# Antibody Fv mutations against a Parcubacteria resolvase HTH domain-containing protein

The target is a resolvase HTH domain-containing protein from the Parcubacteria group: MSKLTKVISADLKRQILERVKEGIPISQIAQEHGISNRTIYGWLSKGATAQPTWLEYNRLKRENQALKELVGALTYEKSITQKKN

The starting Fv, numbered sequentially along each chain: VH: DVQLQESGPSLVKPSQTLSLTCSVTGDSVTSGLWSWIRKFPGNRLEYMGYVNVLGSTGYNPSLKSRISITRDTSKNQYYLDLNSVTTEDTATYYCANSDDFYWGQGTLVTVSA VL: DIVLTQSPATLSVTPGNSVSLSCRASQSVNKYLHWYQQKSHESPRLLIKYASTLESGIPSRFRGRGRGTRFRLSINSVETEDFGMYFCQQSKSQPMTFGGGTKLEIK

Modelled complex:
């Protein structure tokens, strides 16, 4: 019985995951090694940390920008009001 | 199926931060390689950087002190922030999925006093 | 960075004739070289991925070949819709890089 199942050594798996971290497209890595995208995503989901802090960082950065713009607008309006007095 | 749409200002003053949003429909920003690419006047293309499935980022060394790429998985969006812009940053900015070769339509950003 | 050098910079052709565009890499990119067409005011359109794989919906008159450092895009019997810019792009290593482009124009 011949089944085209690839046996992936722990060392090869580690090398593949390092290339994902280096910004190589998963579809490209999958093609290079004759494995499915699902296999690589499966490996990542077991050790992956889709970090909530990443989302919080992005949200806080955008909120900070919005607050800086609001402070600038309010400061300007206050300056104009004081001059008219 | 899959659509990417850039949004943000078309005019930015020198020294300000250029901020763009890529809205994705038909696919999830939680998977794949999500890139920002720009095209200068004169048809030169530059790969700016990415955010990937791990939430990890990588930036072109020519930009690394000025660039930030982030994502918001609840909105299915990812973002470009480019600090301290000059007129040399005038370009058409594209978001793209570099795993599956999807591109947005591009947005022209002009940096001018 | 891997530098991609495209030649010629401009290629003039009469519709119906065939052309070949060149992309040379400063170091091996194996087969991880892709070809795009870009017309004015449009986003890049993928033609060929992984050196030789024709993208779905692209006419079979487009063909890619090459591996390592030397790549070519051929257009058999150029049609008027084919005029525009052509770029190669490597995905072997970050940062990904693009060639300077070849302008295909009517002779």
């Amino acid at each position: 019985m011949s089944k085209l199942t690839k046996v992936i050594s722990a060392d090869l798996k580690r090398q593949i995951l390092e290339r994902v971290k280096e910004g190589i497209p998963i579809s490209q890595i999958a093609q290079e090694h004759g494995i499915s995208n699902r296999t690589i995503y499966g490996w990542l989901s077991k050790g992956a940390t889709a970090q909530p802090t990443w989302l919080e960082y992005n949200r806080l950065k955008r909120e900070n920008q919005a607050l800086k713009e609001l402070v600038g607008a309010l400061t300007y309006e206050k300056s104009i009001t004081q001059k008219k007095n | 199926d899959v659509q990417l749409q850039e949004s943000g200002p078309s005019l930015v003053k020198p020294s300000q931060t250029l901020s763009l949003t890529c809205s994705v429909t038909g696919d999830s920003v939680t998977s794949g390689l999500w890139s920002w690419i720009r095209k200068f006047p004169g048809n030169r293309l530059e790969y700016m950087g990415y955010v990937n499935v791990l939430g990890s980022t990588g930036y072109n060394p020519s930009l690394k002190s000025r660039i930030s790429i982030t994502r918001d998985t609840s909105k299915n969006q990812y973002y470009l922030d480019l600090n301290s812009v000059t007129t040399e940053d005038t370009a058409t900015y594209y978001c793209a999925n570099s795993d599956d070769f999807y591109w947005g339509q591009g947005t022209l950003v002009t940096v001018s006093a | 960075d891997i530098v991609l050098t495209q030649s010629p910079a401009t290629l003039s052709v009469t519709p119906g004739n065939s052309v070949s565009l060149s992309c040379r890499a400063s170091q091996s990119v194996n087969k991880y070289l892709h070809w795009y067409q870009q017309k004015s005011h449009e986003s890049p359109r993928l033609l060929i991925k992984y050196a030789s794989t024709l993208e779905s919906g692209i006419p079979s008159r487009f063909r890619g070949r090459g591996r390592g450092t030397r790549f070519r895009l051929s257009i058999n019997s150029v049609e008027t819709e084919d005029f525009g810019m052509y770029f190669c792009q490597q995905s072997k290593s970050q940062p990904m890089t693009f060639g300077g482009g070849t302008k295909l124009e009517i002779k």

All structures and binding effects here are computed predictions, and none has been measured.

## VH G32W and VL S91T

With this pair, the modelled interaction gets stronger, and the variant becomes the running best. In CDR-H1, VH W32 trades glycine's backbone hydrogen bond to target Y41 for packing against I26 and N37. In CDR-L3, VL T91 keeps serine's hydrogen bonds to target Q28 while adding a methyl group. Either mutation could account for the gain.

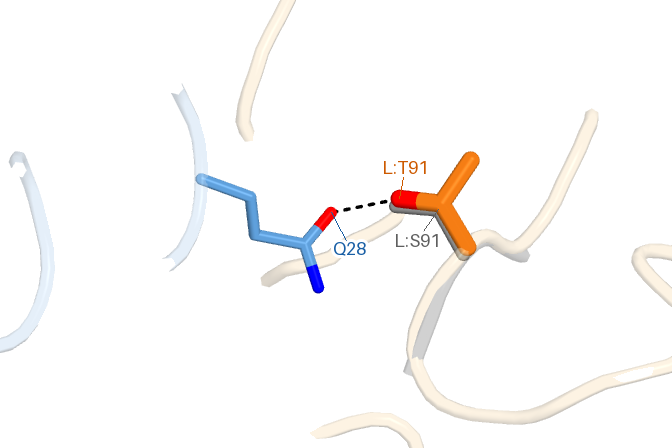
VL S91T beside target Q28, with the old side chain gray, the new one orange and the target blue. Throughout, dashed lines are the polar contacts of just the one model drawn; the description keeps to bonds found in a majority of the models.

## VL Y32N

This CDR-L1 mutation is predicted to boost binding and is carried forward. Tyrosine lay against target Q28 and E32, whereas asparagine stays against Q28 and hydrogen-bonds to E32. A compact amide may suit this polar patch better than a ring, even though VH S31 loses a hydrogen bond to target Y41.

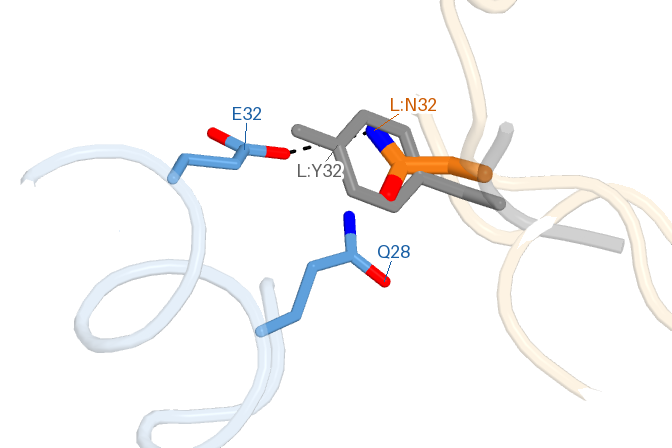
VL Y32N with target Q28 and E32.

## VL N30S and N32Y

The variant ranks worse and is dropped. VL position 30 has no lasting target contact as either residue, while the restored tyrosine replaces the hydrogen bond to target E32 with packing. Given the previous result, that reversal is the likelier cause.

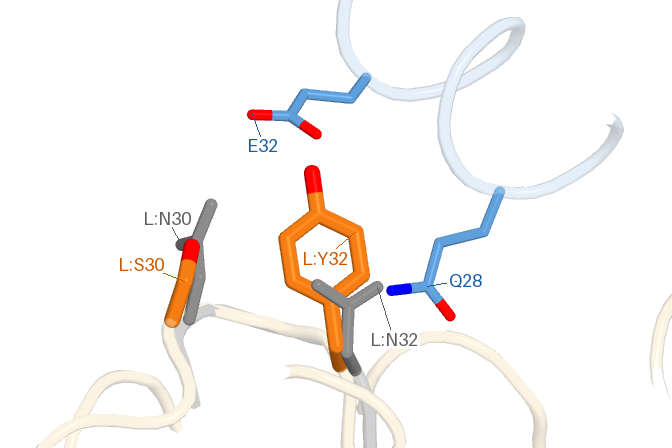
VL N32Y and N30S with target Q28 and E32.

## VH S31F, L33A, D99G and D100N

Predicted binding is much weaker, so none of these is kept. In CDR-H3, VH D99 had hydrogen-bonded to the backbone of target I26 and S27, which a glycine with no side chain cannot reproduce. The Fv docks differently, with VH F31 and A33 against target H33 and VH N100 making no stable contact.

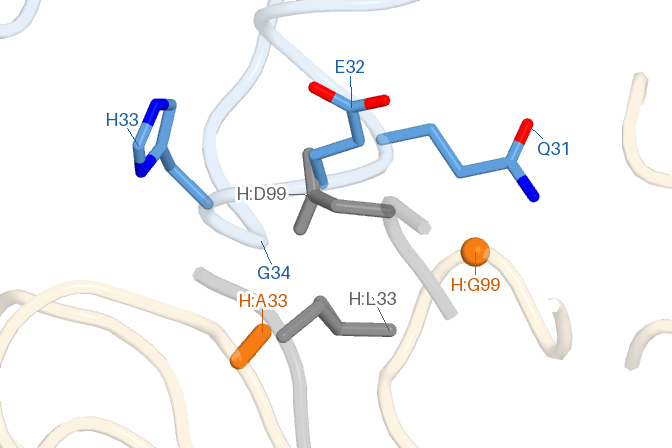
VH D99G and L33A near target Q31, E32 and H33, with the old binder overlaid on the new pose.

## VH L33Y, Y50S and V53M, with VL Y50E

This combination ranks far worse, and no reliable binding mode emerges. VH L33 and Y50 had both rested on target G23, and VH V53 on I26, Y41 and L44. Resizing all three may spoil that close fit, while VL E50 puts a charge where a ring met target Q28 and Q31.

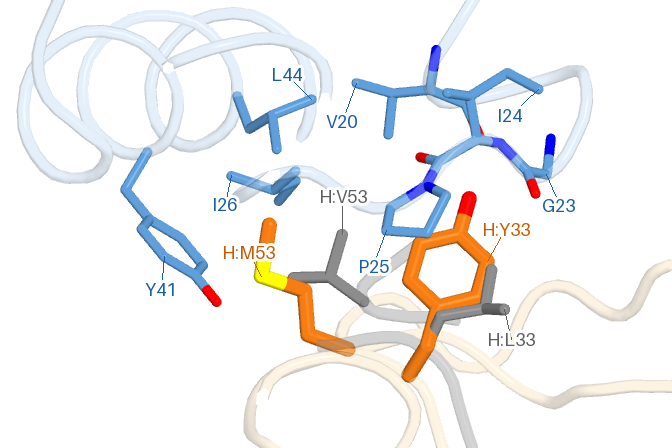
VH L33Y and V53M overlaid on the earlier pose, near target G23, I26, Y41 and L44.

## VH W32G

Returning to glycine leaves predicted binding about the same, so the running best keeps tryptophan. The ring's packing on target N37 and Y41 disappears, but the backbone hydrogen bond to Y41, present in the running best, survives. The side chain seems dispensable, which points toward VL S91T as the source of the first gain.

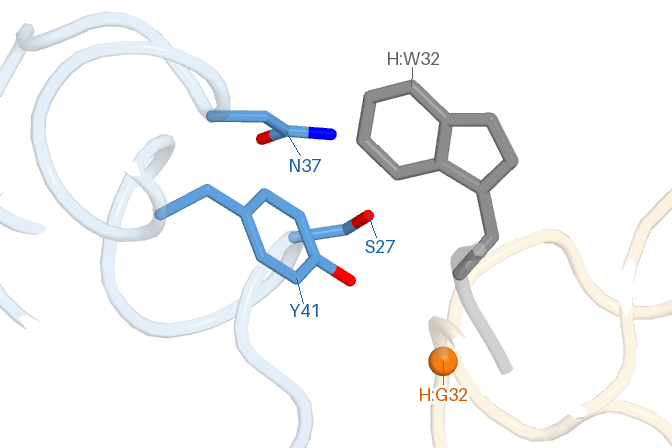
VH W32G with target S27, N37 and Y41.

## VH L54D and VL Y50F

Together these are predicted to diminish binding sharply, leaving the Fv without a dependable pose. In CDR-H2, VH L54 had packed against target V20, K21 and L44, a largely hydrophobic surface where a carboxylate would be costly to bury. That looks more disruptive than losing the VL tyrosine's hydroxyl, though the effects are not separated.

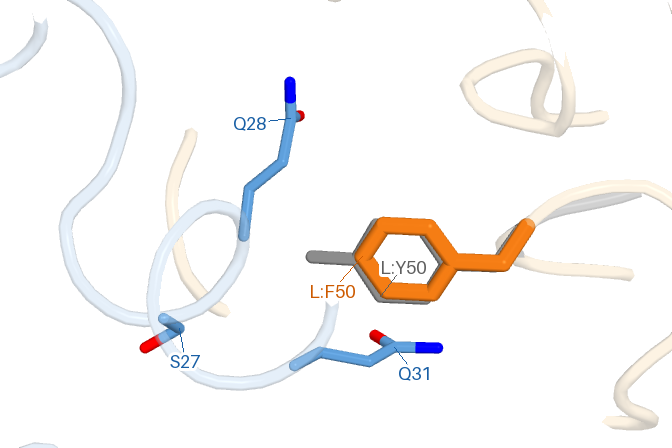
VL Y50F overlaid on the earlier pose, beside target S27, Q28 and Q31.

## VH D99L and D100Q, with VL N32S and K92F

The modelled interaction gets much weaker, and the running best stands. The Fv adopts another pose, with VH L99 against target Q15, R19 and H33, and VL F92 against G23 and I24. These contacts apparently cannot replace the hydrogen bonds lost from VH D99 to target I26 and S27, and from VL N32 to E32.

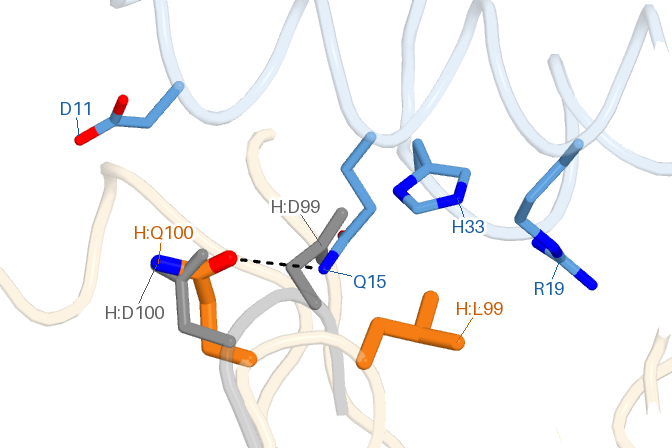
VH D99L and D100Q near target D11, Q15, R19 and H33, with the old binder overlaid on the new pose.

## VH Y50E, N52Y and D99W, with VL Y50K

This set ranks far worse and yields no convincing complex. It removes the side chains that hydrogen-bond to the target backbone at V20 (VH N52) and at I26 and S27 (VH D99). Bulky rings are plausibly poor substitutes there, and both packing tyrosines become charged as well.

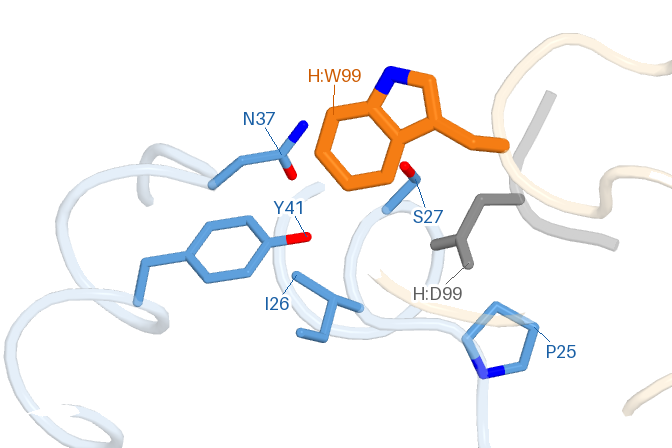
VH D99W overlaid on the earlier pose, near target P25, I26 and S27.

## VH Y50A, L54R and D99S, with VL Y50R

Predicted binding is far weaker, and the docking is uncertain. VH A50 is probably too small to cover target G23, and VH R54 brings positive charge toward target K21. VH S99 is polar but lacks aspartate's reach and charge. Any of these, or the arginine in CDR-L2, could contribute.

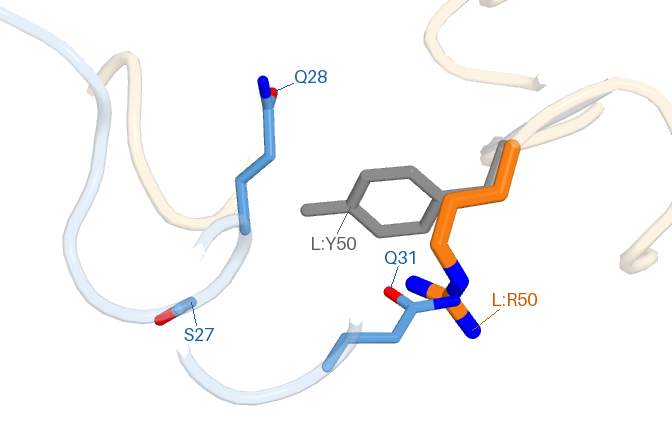
VL Y50R overlaid on the earlier pose, beside target S27, Q28 and Q31.

## VH S31I and D99Y, with VL N32K and M96Y

Here the modelled interaction gets much weaker, with no trustworthy pose. VH D99 and VL M96 had both packed against target P25, so two tyrosines may crowd it. Lysine at VL 32 could in principle pair with target E32, but no benefit shows in this combination.

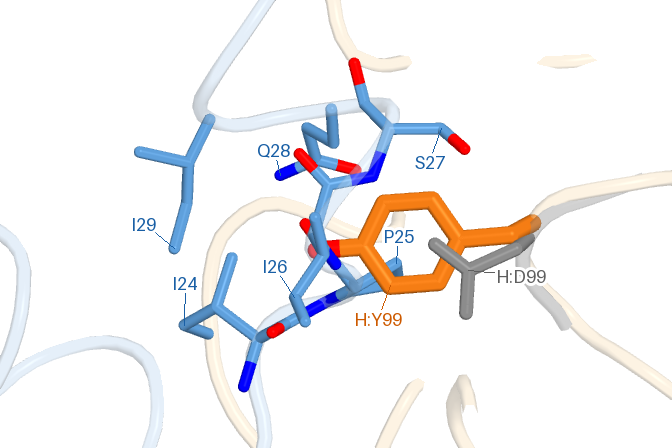
VH D99Y overlaid on the earlier pose, near target P25, I26, S27 and Q28.

## VL N32H and Q94H

The double histidine variant ranks far worse and cannot be placed with confidence. VL N32 had hydrogen-bonded to target E32, and VL Q94 to the backbone of G23. Histidine can form hydrogen bonds too, but its rigid ring may not reproduce the amide's geometry at one or both sites.

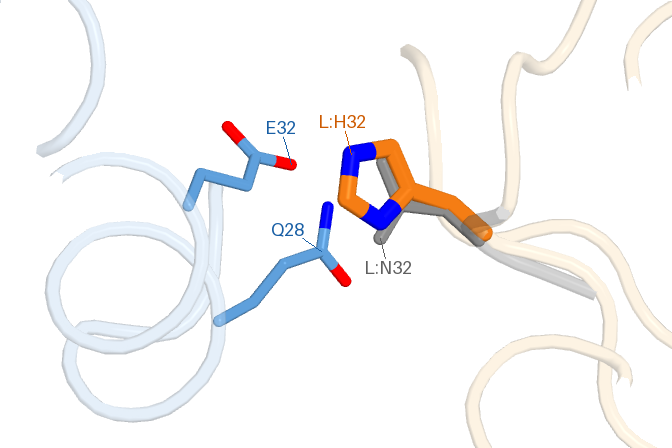
VL N32H overlaid on the earlier pose, beside target Q28 and E32.

## VH W32G, with VL N32Y, T91S and M96F

These mutations are predicted to diminish binding and are not kept. They amount to the starting Fv plus VL F96, which packs on target P25 as methionine did. VL S91 still bonds to target Q28, and VL Y32 bonds to E32 here, so that bond alone cannot explain asparagine's advantage. The contacts give no clear reason for the drop, though it fits the reversal of earlier gains.

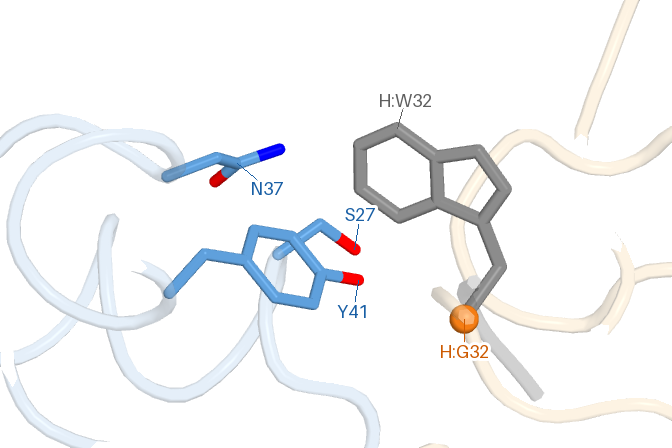
VH W32G with target S27, N37 and Y41.

## VH L33F and VL Y50F

Predicted binding is much weaker with this pair. VH F33 spreads from target G23 onto I24 and P25, but the pose shifts, and VH W32 and V53 lose their packing on target N37 and I26, respectively. VL F50 keeps tyrosine's contacts, so the likelier problem is the larger VH residue displacing its neighbors.

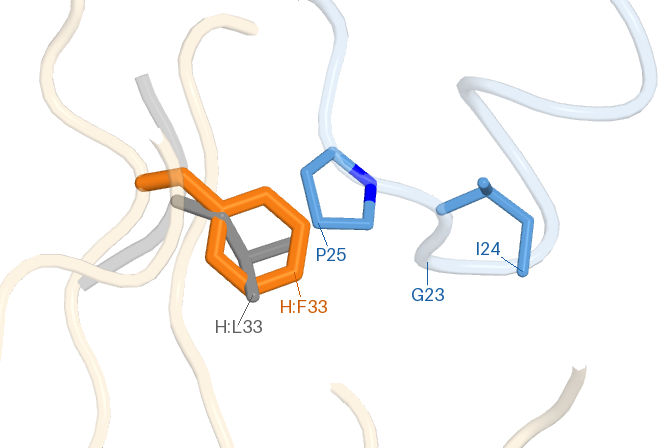
VH L33F near target G23, I24 and P25, with the old binder overlaid on the new pose.

## VH S31F, W32G, N52H and S98D

The modelled interaction gets stronger, making this the running best. Where serine only grazed target Y41, VH F31 packs against both Y41 and L70, a natural setting for an aromatic ring. VH H52 keeps the hydrogen bond to the target V20 backbone and adds packing on V20 and G23. VH G32 retains its backbone bond to Y41, and VH D98 only brushes P25, as serine did.

Elsewhere, VL N32 gains a hydrogen bond to target Q28, while VH V53 and L54 lose some packing. VH F31 and H52 are plausible contributors, but neither is tested alone.

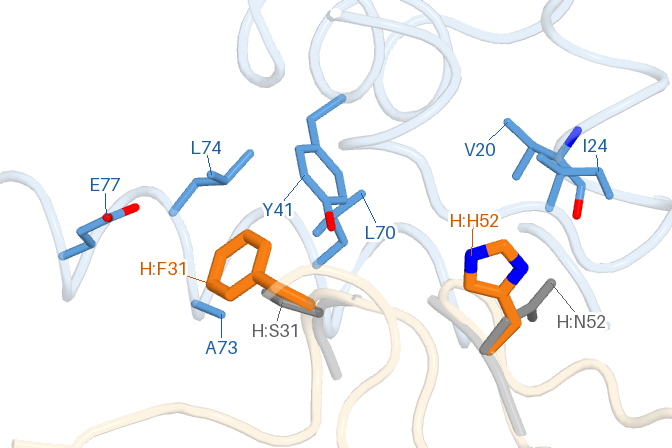
VH N52H and S31F near target V20, Y41 and L70, with the old binder overlaid on the new pose.

## VL Y50N

Predicted binding is essentially unchanged, and tyrosine stays. Asparagine gives up the packing on target Q28 and Q31, only skimming Q31. VL N32 loses its hydrogen bond to Q28, while VH D99 gains a backbone bond to S27. Either these effects offset each other or the ring contributes little.

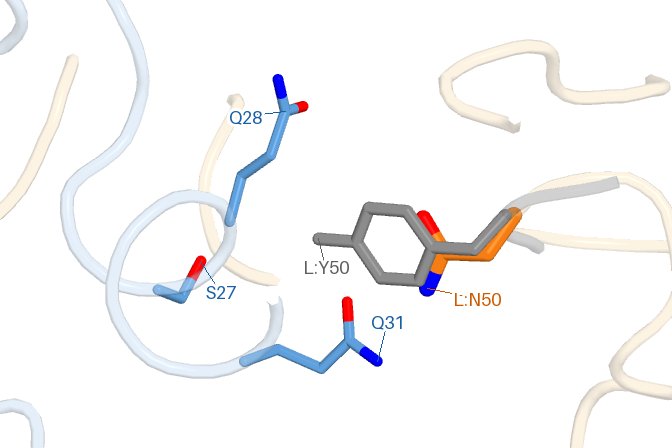
VL Y50N with target S27, Q28 and Q31.

## VH L33F, Y50I and D98Y, with VL N32P

This variant ranks far worse, with no credible pose. Proline cannot donate the hydrogen bonds that VL N32 offered target Q28 and E32. The VH mutations also reshape the surface facing target G23 and P25, where added bulk may again be a problem.

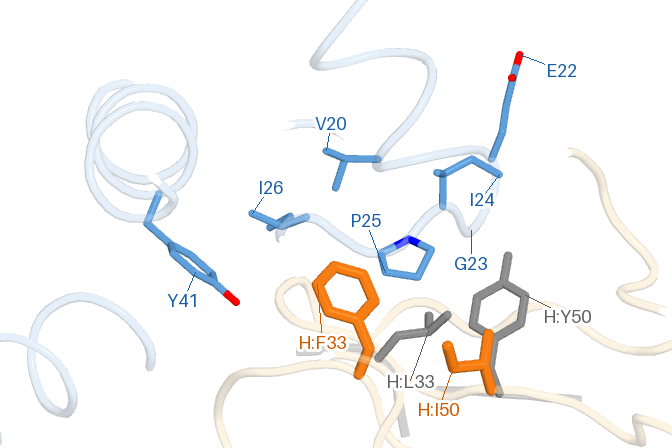
VH L33F and Y50I overlaid on the earlier pose, near target G23, I24 and P25.

## VH F31Y and D99N

Although both are conservative, together they are predicted to diminish binding greatly, and the pose becomes unreliable. VH Y31 adds a hydroxyl to the ring that packed on target Y41 and L70. VH N99 loses the charge and swaps an acceptor oxygen for a donor, which could disrupt bonding to the backbone NH groups of target I26 and S27. Either may be responsible.

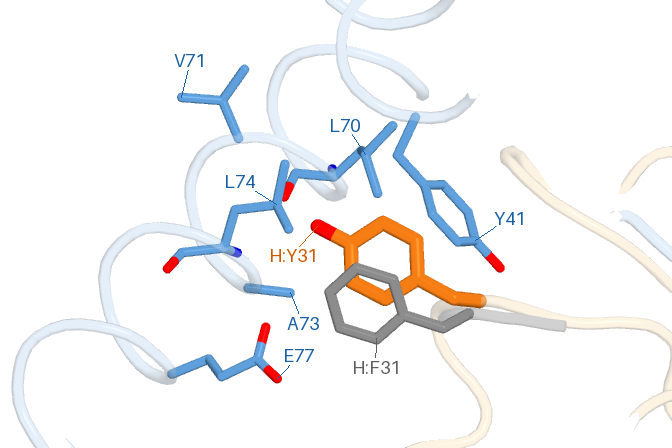
VH F31Y overlaid on the earlier pose, near target Y41 and L70.

## What the predictions favor against this target

The best design overall carries VH S31F, N52H and S98D with VL Y32N and S91T. It ranks far better than the start, and its interface is confidently predicted.

Its sequence: VH: DVQLQESGPSLVKPSQTLSLTCSVTGDSVTFGLWSWIRKFPGNRLEYMGYVHVLGSTGYNPSLKSRISITRDTSKNQYYLDLNSVTTEDTATYYCANDDDFYWGQGTLVTVSA VL: DIVLTQSPATLSVTPGNSVSLSCRASQSVNKNLHWYQQKSHESPRLLIKYASTLESGIPSRFRGRGRGTRFRLSINSVETEDFGMYFCQQTKSQPMTFGGGTKLEIK

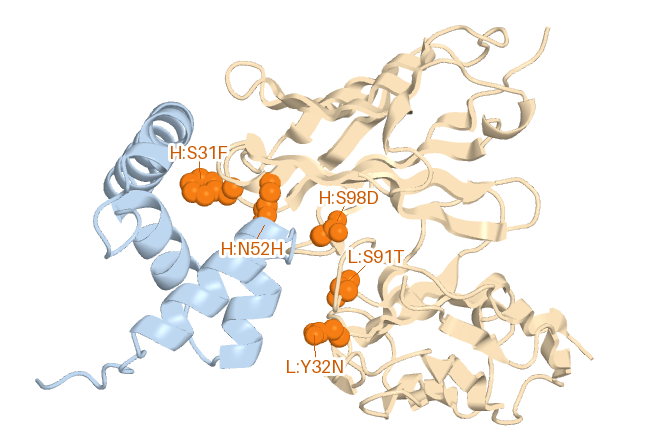
The final complex, with the target pale blue, the binder pale orange and side chains that differ from the start as orange spheres.

The predictions favor a binder that reads the exposed backbone around the target's G23–P25 loop. Keep aspartate at VH 99 for target I26 and S27, since every variant replacing it ranks far worse, although always alongside other mutations. Histidine at VH 52 and glutamine at VL 94 supply hydrogen bonds to the backbone of target V20 and G23, while VH L33 and Y50 cover the loop.

On one flank, target Y41 and L70 suit hydrophobic packing from VH F31, with VH V53 also against Y41. Glycine is enough at VH 32. On the other, target Q28 and E32 favor compact polar partners, namely asparagine at VL 32 and threonine at VL 91. VL 50 tolerates either tyrosine or asparagine.

With the caveat that the evidence comes from combined mutations, the predictions argue against aromatic bulk at VH 33, charge at VH 54, and replacing VH Y50 or D99.